Researcher: The target is a putative transcriptional repressor from Streptococcus: MFDHERLKNRRLALNLRPKDIYVILGVTKATYANWESGARVPQEHDIKKLEMIFDVEEDYFIDKTHIVEVFPKLSDTNKRLVETYAHDLYLQQLESER

The starting nanobody, numbered sequentially along its chain, is: QVQLQESGGGLVQAGGSLRLSCTASGRGFSEFSMGWFRQAPGKDREFVAAISSKGRIVDNAGSVKGRFTISRDNAKNTVYLQMNSLKPEDTAVYYCAAWRVRYDSGGGLLYYWGQGTQVTVSS

Computed backbone of the complex, before any changes:
């Protein structure tokens, strides 16, 4: 899952303006702003450009712990456990909301 | 300070090939990422391809997919763009760029642009 907060934090840590990034990328100010806010997710090739510009390792902006990244890698047994636990939590949430 | 000079532009027929070169003057070429951008009349500047200081390559998979190859020769302070299977839509001014992150106090991004070289692809 693309980590938009890590993108913004890396830019701020390097003391860069958004313009310093979107000019090199050749994207609009609005497009880049949407990536940093999380309103839109950049495509894979744009993520690779960001990695190059920020001088970071591959997948630096990917949250590898996100359920979207982890769930497909689980065994069938563990997938079932996660699904069951998530359903139980949802039912508990509905009860507390009445 | 880095100065970038493009060469190799010109007129070529559709289906043809052309190789652009960009030579950097100044110190530390091997520390820079290098890239090619293009701007057609009336359009915004478009990313074409880049190669990192470590040799990692990124290209614009949509518009140039499989037709353009970027490479660098650190001994000659030069980055190349090999353009094959050229189409009239590739007609543009092609710009070389160099950039790296500053890690000293103040931070920032050092980046430099060349003056551009015209590529014209006739049908």

Modeller: All structures and binding effects discussed here are computed predictions rather than measurements.

Researcher: What happens with R56H and V58R in the binder's CDR2?

Modeller: Arg56 forms a salt bridge with target Glu51, and Val58 rests against target Lys48, Lys49 and Met52. The pair ranks worse than the starting design, which stays as the template. No reliable pose emerges, but histidine probably weakens the bridge, while arginine brings positive charge near the lysines.

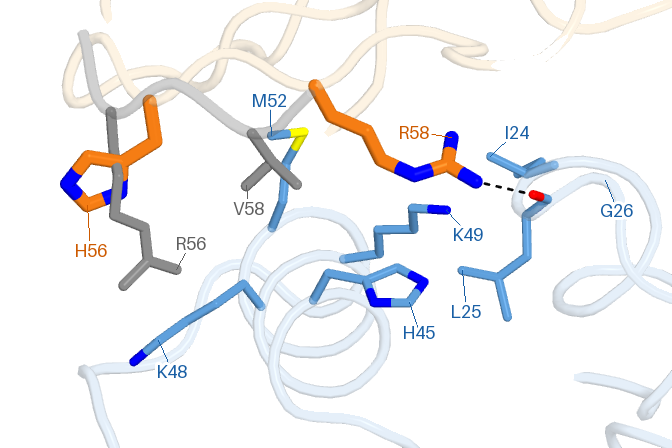
R56H and V58R near target Lys48, Lys49 and Met52, with old side chains gray, new ones orange and target residues blue. Here and below, any dashes link polar atoms that lie close in one sampled model; the description keeps to bonds found in a majority of the models.

Researcher: What about D59N and L109W?

Modeller: Binder Asp59 has no consistent contact, while Leu109 in CDR3 leans on target Ile24. This round ranks worse. Its placement is uncertain, so crowding by the tryptophan is only a guess.

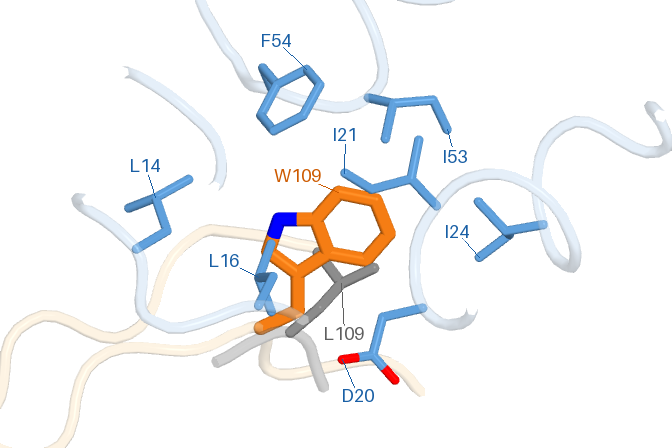
L109W beside target Leu16, Asp20 and Ile24.

Researcher: And I51F with V58W, both in CDR2?

Modeller: Ile51 grazes target Met52, and Val58 meets target Lys48, Lys49 and Met52. The variant ranks worse, with no dependable pose. The aromatic rings may be too bulky here.

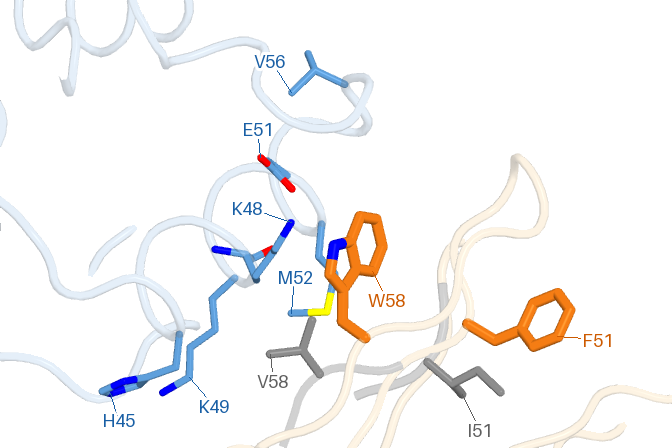
I51F and V58W near target Lys48, Lys49 and Met52.

Researcher: How do S33V and G108E fare?

Modeller: Ser33 in CDR1 hardly reaches target Met52, and Gly108 in CDR3 shares a backbone hydrogen bond with target Leu14. The design ranks better and becomes the template. Val33 nestles against target Met52 and Asp55, while Glu108 only brushes target Leu14. Binder Trp99 gains hydrogen bonds to the backbone of target Met52 and Ile53, and binder Tyr103 trades its bond to target Asp55 for contact with target Arg10. Closer packing may outweigh the lost bonds, though neither replacement can be credited alone.

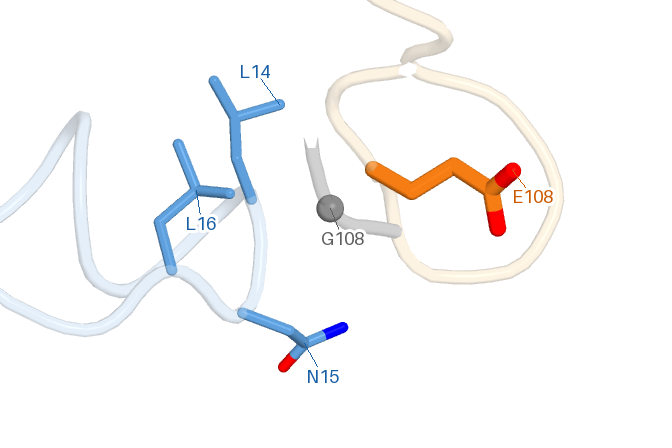
G108E beside target Leu14, Asn15 and Leu16.

Researcher: What do F32Y and V101P do to that template?

Modeller: Binder Phe32 has no lasting contact, and Val101 in CDR3 lies against target Leu14, Phe54 and Asp55. The result ranks worse. Binder Tyr32 stays uninvolved, and proline keeps valine's partners. Binder Ser53 gains a hydrogen bond to target Asp55, but those from binder Tyr103 to the target's Phe54 backbone and from binder Gly106 to target Asn15 disappear, which may explain the drop.

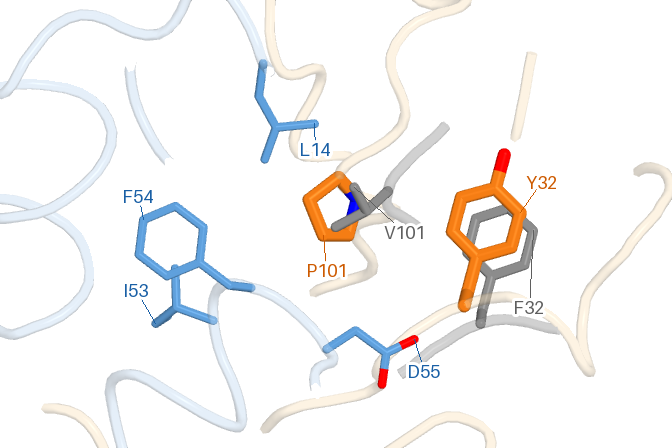
F32Y and V101P with target Leu14, Phe54 and Asp55.

Researcher: And V101P paired with Y111L?

Modeller: Val101 again starts against target Leu14, Phe54 and Asp55, while binder Tyr111, also in CDR3, has no stable contact in this template. This combination ranks far better, and both replacements join the template. Pro101 keeps the same neighbours, and Leu111 just reaches target Ile24. The contacts do not explain so large a gain. Proline may stiffen the loop, but its differing outcomes suggest that the accompanying replacement matters.

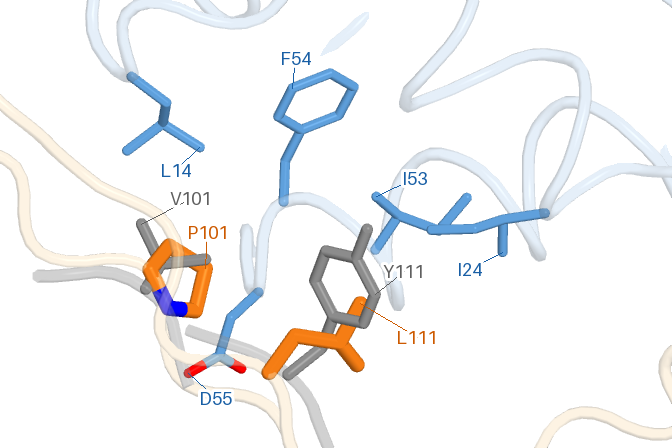
V101P and Y111L with target Leu14, Ile24, Phe54 and Asp55.

Researcher: What comes of A50E and R56Y in CDR2?

Modeller: Ala50 sits against target Met52. Arg56 bridges to target Glu51 and now also touches target Glu58. The pair ranks far worse and cannot be placed reliably. Plausibly, glutamate puts charge against a greasy side chain, while tyrosine gives up the attraction to an acidic patch.

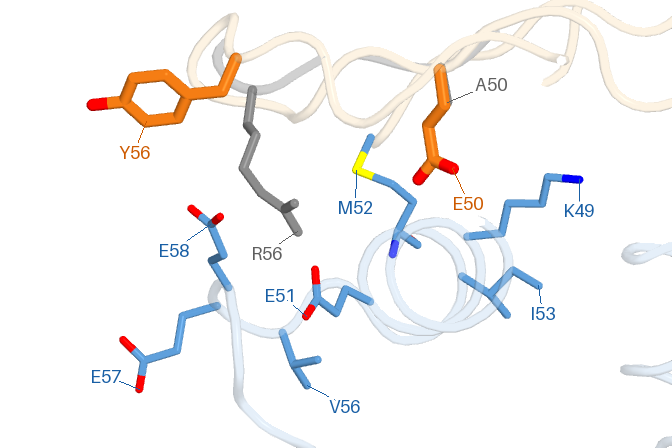
A50E and R56Y, overlaid on the template's pose, near target Glu51, Met52 and Glu58.

Researcher: How about Y103D and G107P in CDR3?

Modeller: Tyr103 lies against target Arg10, Ala13 and Leu14, hydrogen bonding to that arginine and the target's Phe54 backbone. Gly107 bonds through its backbone to target Asn15. This round ranks far worse. Asp103 holds no steady contact, Pro107 merely skims target Leu14, and binder Gly106 also lets go of target Asn15. Aspartate probably cannot stand in for the ring, and proline lacks a backbone NH to donate.

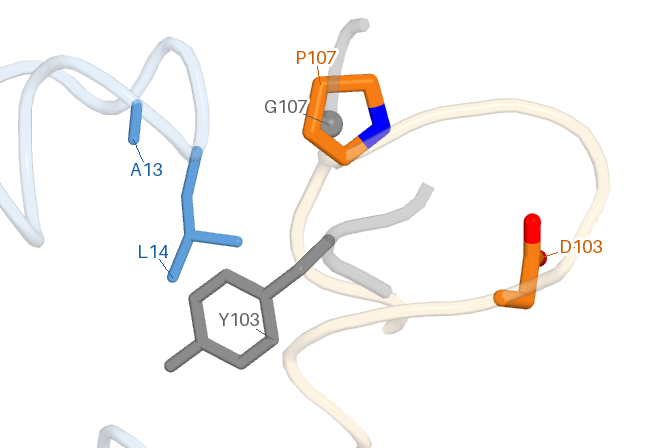
Y103D and G107P near target Ala13 and Leu14, with the template overlaid on the new pose.

Researcher: What about A50W with G106Y?

Modeller: Ala50 touches target Met52, and the Gly106 backbone bonds to target Asn15. Together the replacements rank far worse. Trp50 reaches target Ile24, Lys49, Met52 and Ile53, but Tyr106 finds no stable partner. Binder Trp99 loses target Met52, and binder Tyr103 shifts from target Arg10 toward target Leu16 and Asp20. Despite its added contacts, the larger ring may push the interface out of register.

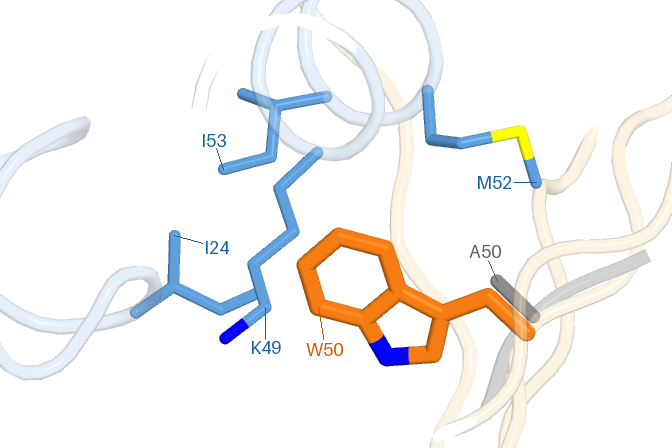
A50W among target Ile24, Lys49, Met52 and Ile53.

Researcher: And Y103W with L109I?

Modeller: Tyr103 spans target Arg10, Ala13, Leu14 and Phe54, while Leu109 now rests on target Leu16. The variant ranks far worse. Trp103 retains only target Leu14, and Ile109 lightly brushes target Leu16, Asp20 and Ile24. Binder Gly107 loses its bond to target Asn15. Shape seems to matter here, even between chemically similar residues.

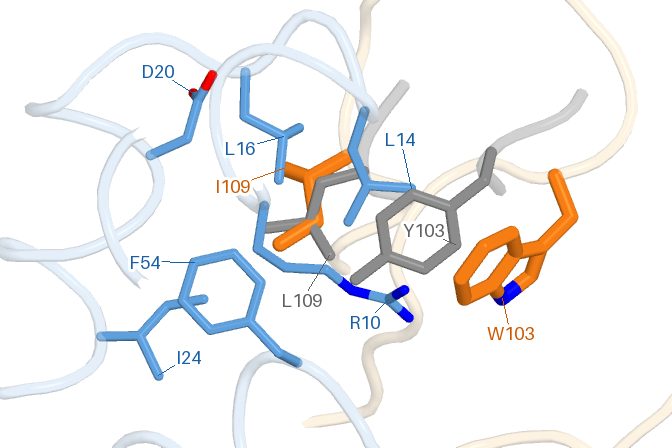
Y103W and L109I near target Arg10, Leu14 and Leu16, with the template overlaid on the new pose.

Researcher: Where do P101Y and Y103L land?

Modeller: Pro101 meets target Leu14, Phe54 and Asp55, and Tyr103 bonds to target Arg10 and Phe54. They rank worse than the template. Tyr101 keeps proline's partners, adding target Leu16 and a hydrogen bond to the target's Ile53 backbone. However, Leu103 disengages and binder Gly107 releases target Asn15, losses that probably outweigh the gains.

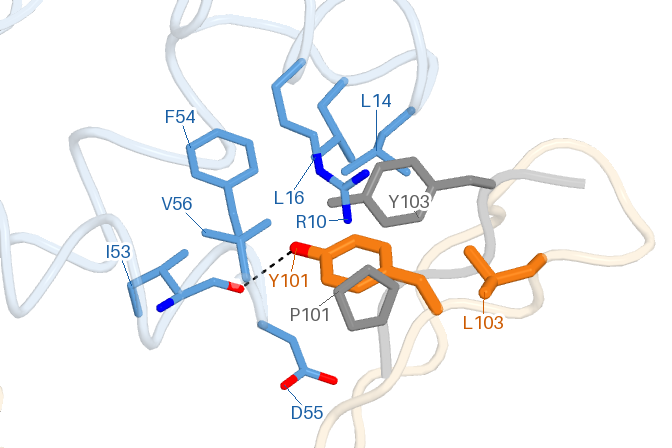
P101Y and Y103L with target Arg10, Leu14, Ile53 and Phe54.

Researcher: What follows from V33I and R102Y?

Modeller: In this template Val33 contacts target Asp55, and Arg102 in CDR3 grazes target Leu14. The design ranks far worse. Ile33 adds target Met52, and Tyr102 settles onto target Leu14. Yet binder Trp99 loses its bond to target Met52, and binder Tyr103 leaves target Arg10 and Ala13 for target Leu16, Arg17 and Asp20. The new packing may displace these neighbouring anchors.

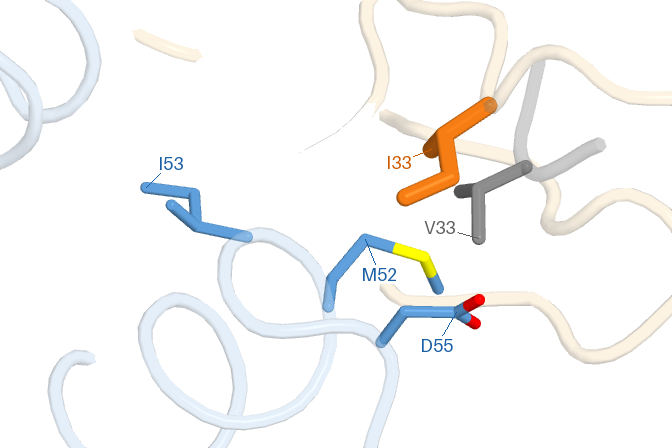
V33I beside target Met52, Ile53 and Asp55.

Researcher: And V33A with G107D?

Modeller: Val33 touches target Asp55, and the Gly107 backbone bonds to target Asn15. This pair ranks far worse, leaving no trustworthy pose. Alanine may leave a gap, or aspartate may strain the loop.

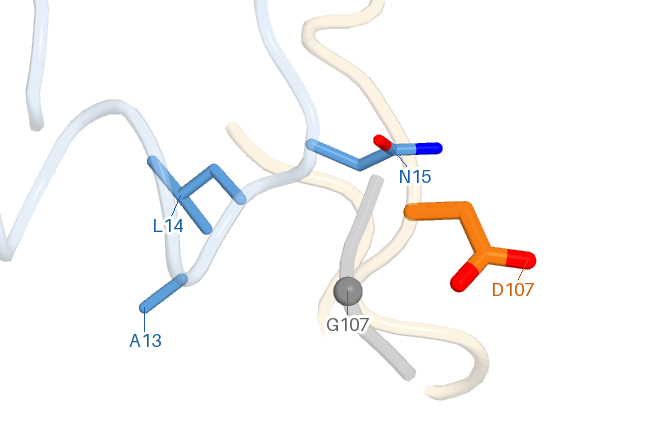
G107D near target Ala13, Leu14 and Asn15.

Researcher: How do Y103F and G107A compare?

Modeller: Tyr103 hydrogen bonds to target Arg10 and Phe54, and Gly107 to target Asn15. The round ranks worse. Phe103 still lies against target Arg10 and Leu14 but makes no hydrogen bonds. Ala107 preserves its backbone bond, although binder Gly106 loses its own and binder Pro101 parts from target Phe54. The missing hydroxyl is a likely cost, though alanine may contribute.

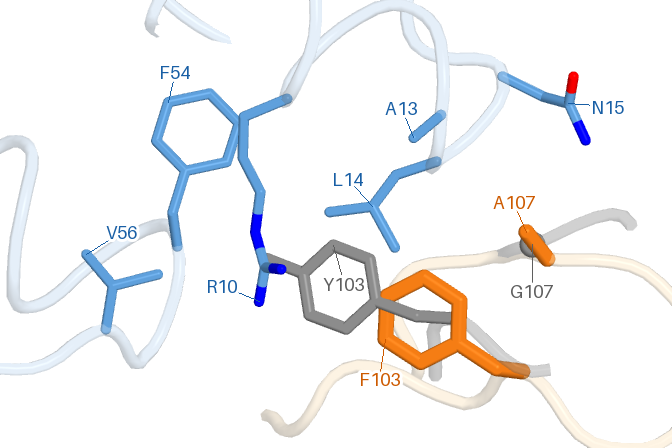
Y103F and G107A with target Arg10, Leu14, Asn15 and Phe54.

Researcher: What about W99I and Y103L in CDR3?

Modeller: Trp99 covers target Met52 and Ile53 and hydrogen bonds to their backbone, while Tyr103 spans target Arg10, Ala13, Leu14 and Phe54. The variant ranks far worse, and its pose is unresolved. Both aliphatic side chains lack the flat surface and hydrogen-bond donor that probably hold this loop in place.

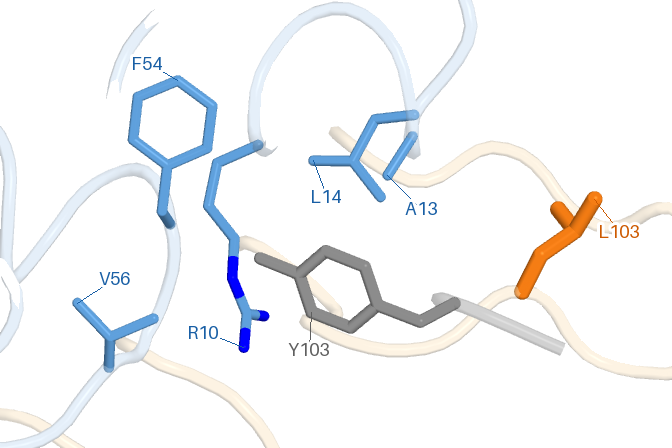
Y103L, overlaid on the template's pose, near target Arg10, Ala13, Leu14 and Phe54.

Researcher: And W99F with P101V?

Modeller: Trp99 engages target Met52 and Ile53, and Pro101 meets target Leu14, Phe54 and Asp55. These rank far worse, with no clear placement. Losing the indole NH and loosening the loop could both contribute.

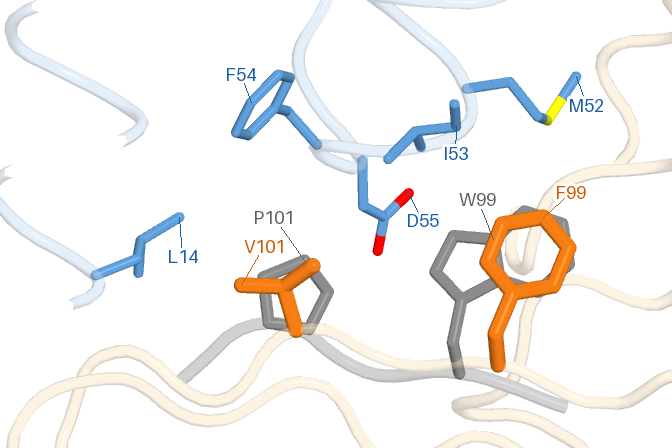
W99F and P101V with target Leu14, Met52, Ile53 and Phe54.

Researcher: What happens with Y103R and E108G?

Modeller: Tyr103 bonds to target Arg10 and Phe54, while Glu108 only skims target Leu14. The result ranks worse. Gly108 recovers its backbone bond to target Leu14, but Arg103 finds no lasting partner, perhaps repelled by target Arg10. Binder Pro101 and Gly107 also lose target Phe54 and Asn15, respectively.

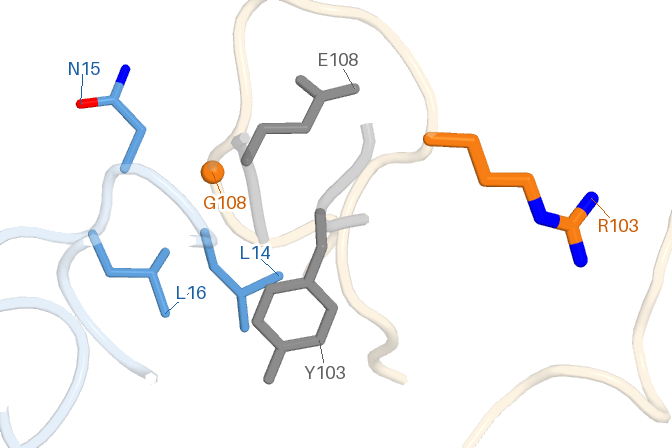
Y103R and E108G near target Leu14, Asn15 and Leu16, with the template overlaid on the new pose.

Researcher: How does M34I fare with W99F?

Modeller: Binder Met34 in CDR1 has no regular contact, whereas Trp99 grips target Met52 and Ile53. This design ranks far worse. Ile34 remains uninvolved, and Phe99 scarcely reaches either target residue, although binder Val33 picks up target Met52. The smaller ring, unable to donate a hydrogen bond, is the likelier cause, but an internal effect of M34I remains possible.

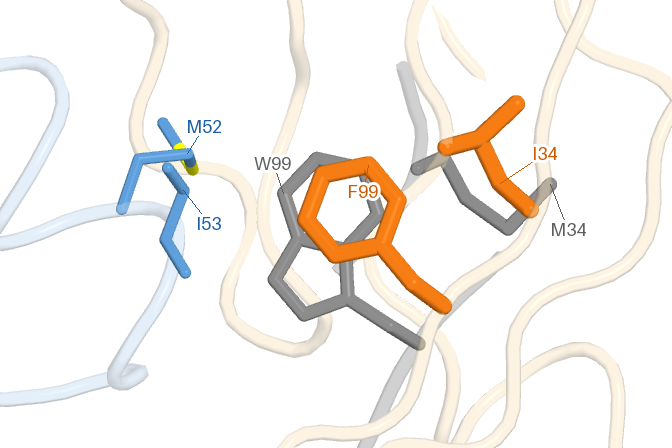
M34I and W99F with target Met52 and Ile53.

Researcher: And V33H with R56Y?

Modeller: Val33 contacts target Asp55, and Arg56 meets target Glu51 and Glu58. The pair ranks far worse, without a credible pose. Tyrosine cannot form the salt bridge, and histidine may fit poorly in valine's space.

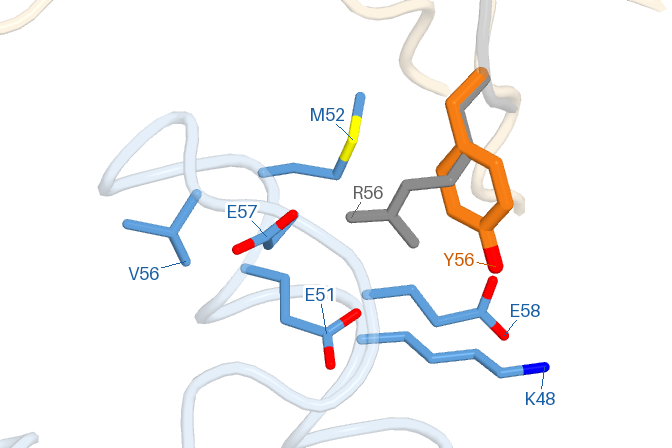
R56Y, overlaid on the template's pose, near target Glu51, Glu57 and Glu58.

Researcher: Which design ranks best overall?

Modeller: The template carrying S33V, V101P, G108E and Y111L. It ranks far better than the start, with moderate confidence in its predicted interface. Its sequence is: QVQLQESGGGLVQAGGSLRLSCTASGRGFSEFVMGWFRQAPGKDREFVAAISSKGRIVDNAGSVKGRFTISRDNAKNTVYLQMNSLKPEDTAVYYCAAWRPRYDSGGELLLYWGQGTQVTVSS

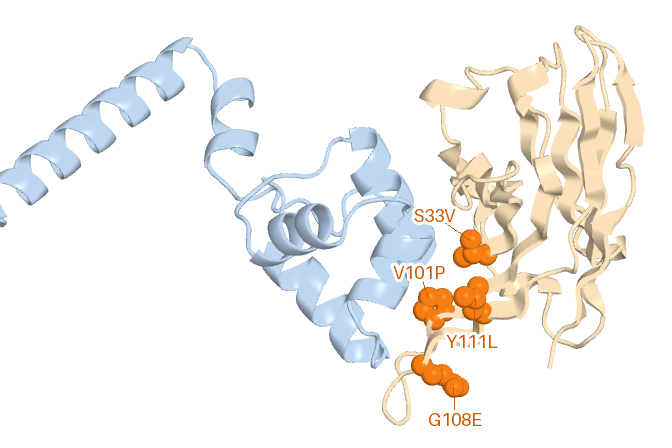
The whole final complex, with the target pale blue, the binder pale orange and the side chains of S33V, V101P, G108E and Y111L as orange spheres.

Researcher: What does this target want from a binder?

Modeller: The predictions favor CDR3 aromatics that both pack and hydrogen bond: Trp99 against target Met52 and Ile53, and Tyr103 across target Arg10, Ala13, Leu14 and Phe54. Between them, compact Pro101 meets target Leu14, Phe54 and Asp55. Binder Gly106 and Gly107 offer their backbones to target Asn15, and binder Leu109 covers target Leu16.

Elsewhere they favor small binder residues around target Met52, namely Ala50, Ser52 and Val58, along with Val33 against target Asp55 and positive Arg56 opposite target Glu51. The binder's framework Phe37 and Phe47 rest on target Ile24 and Lys49, respectively.

Because the replacements come in pairs, individual preferences are inferences. Still, the predictions argue against bulk or charge at binder positions 50 and 58, removing the salt bridge, and replacing Trp99, Tyr103, Gly106 or Gly107. Extra contacts are not expected to strengthen binding when they displace these anchors.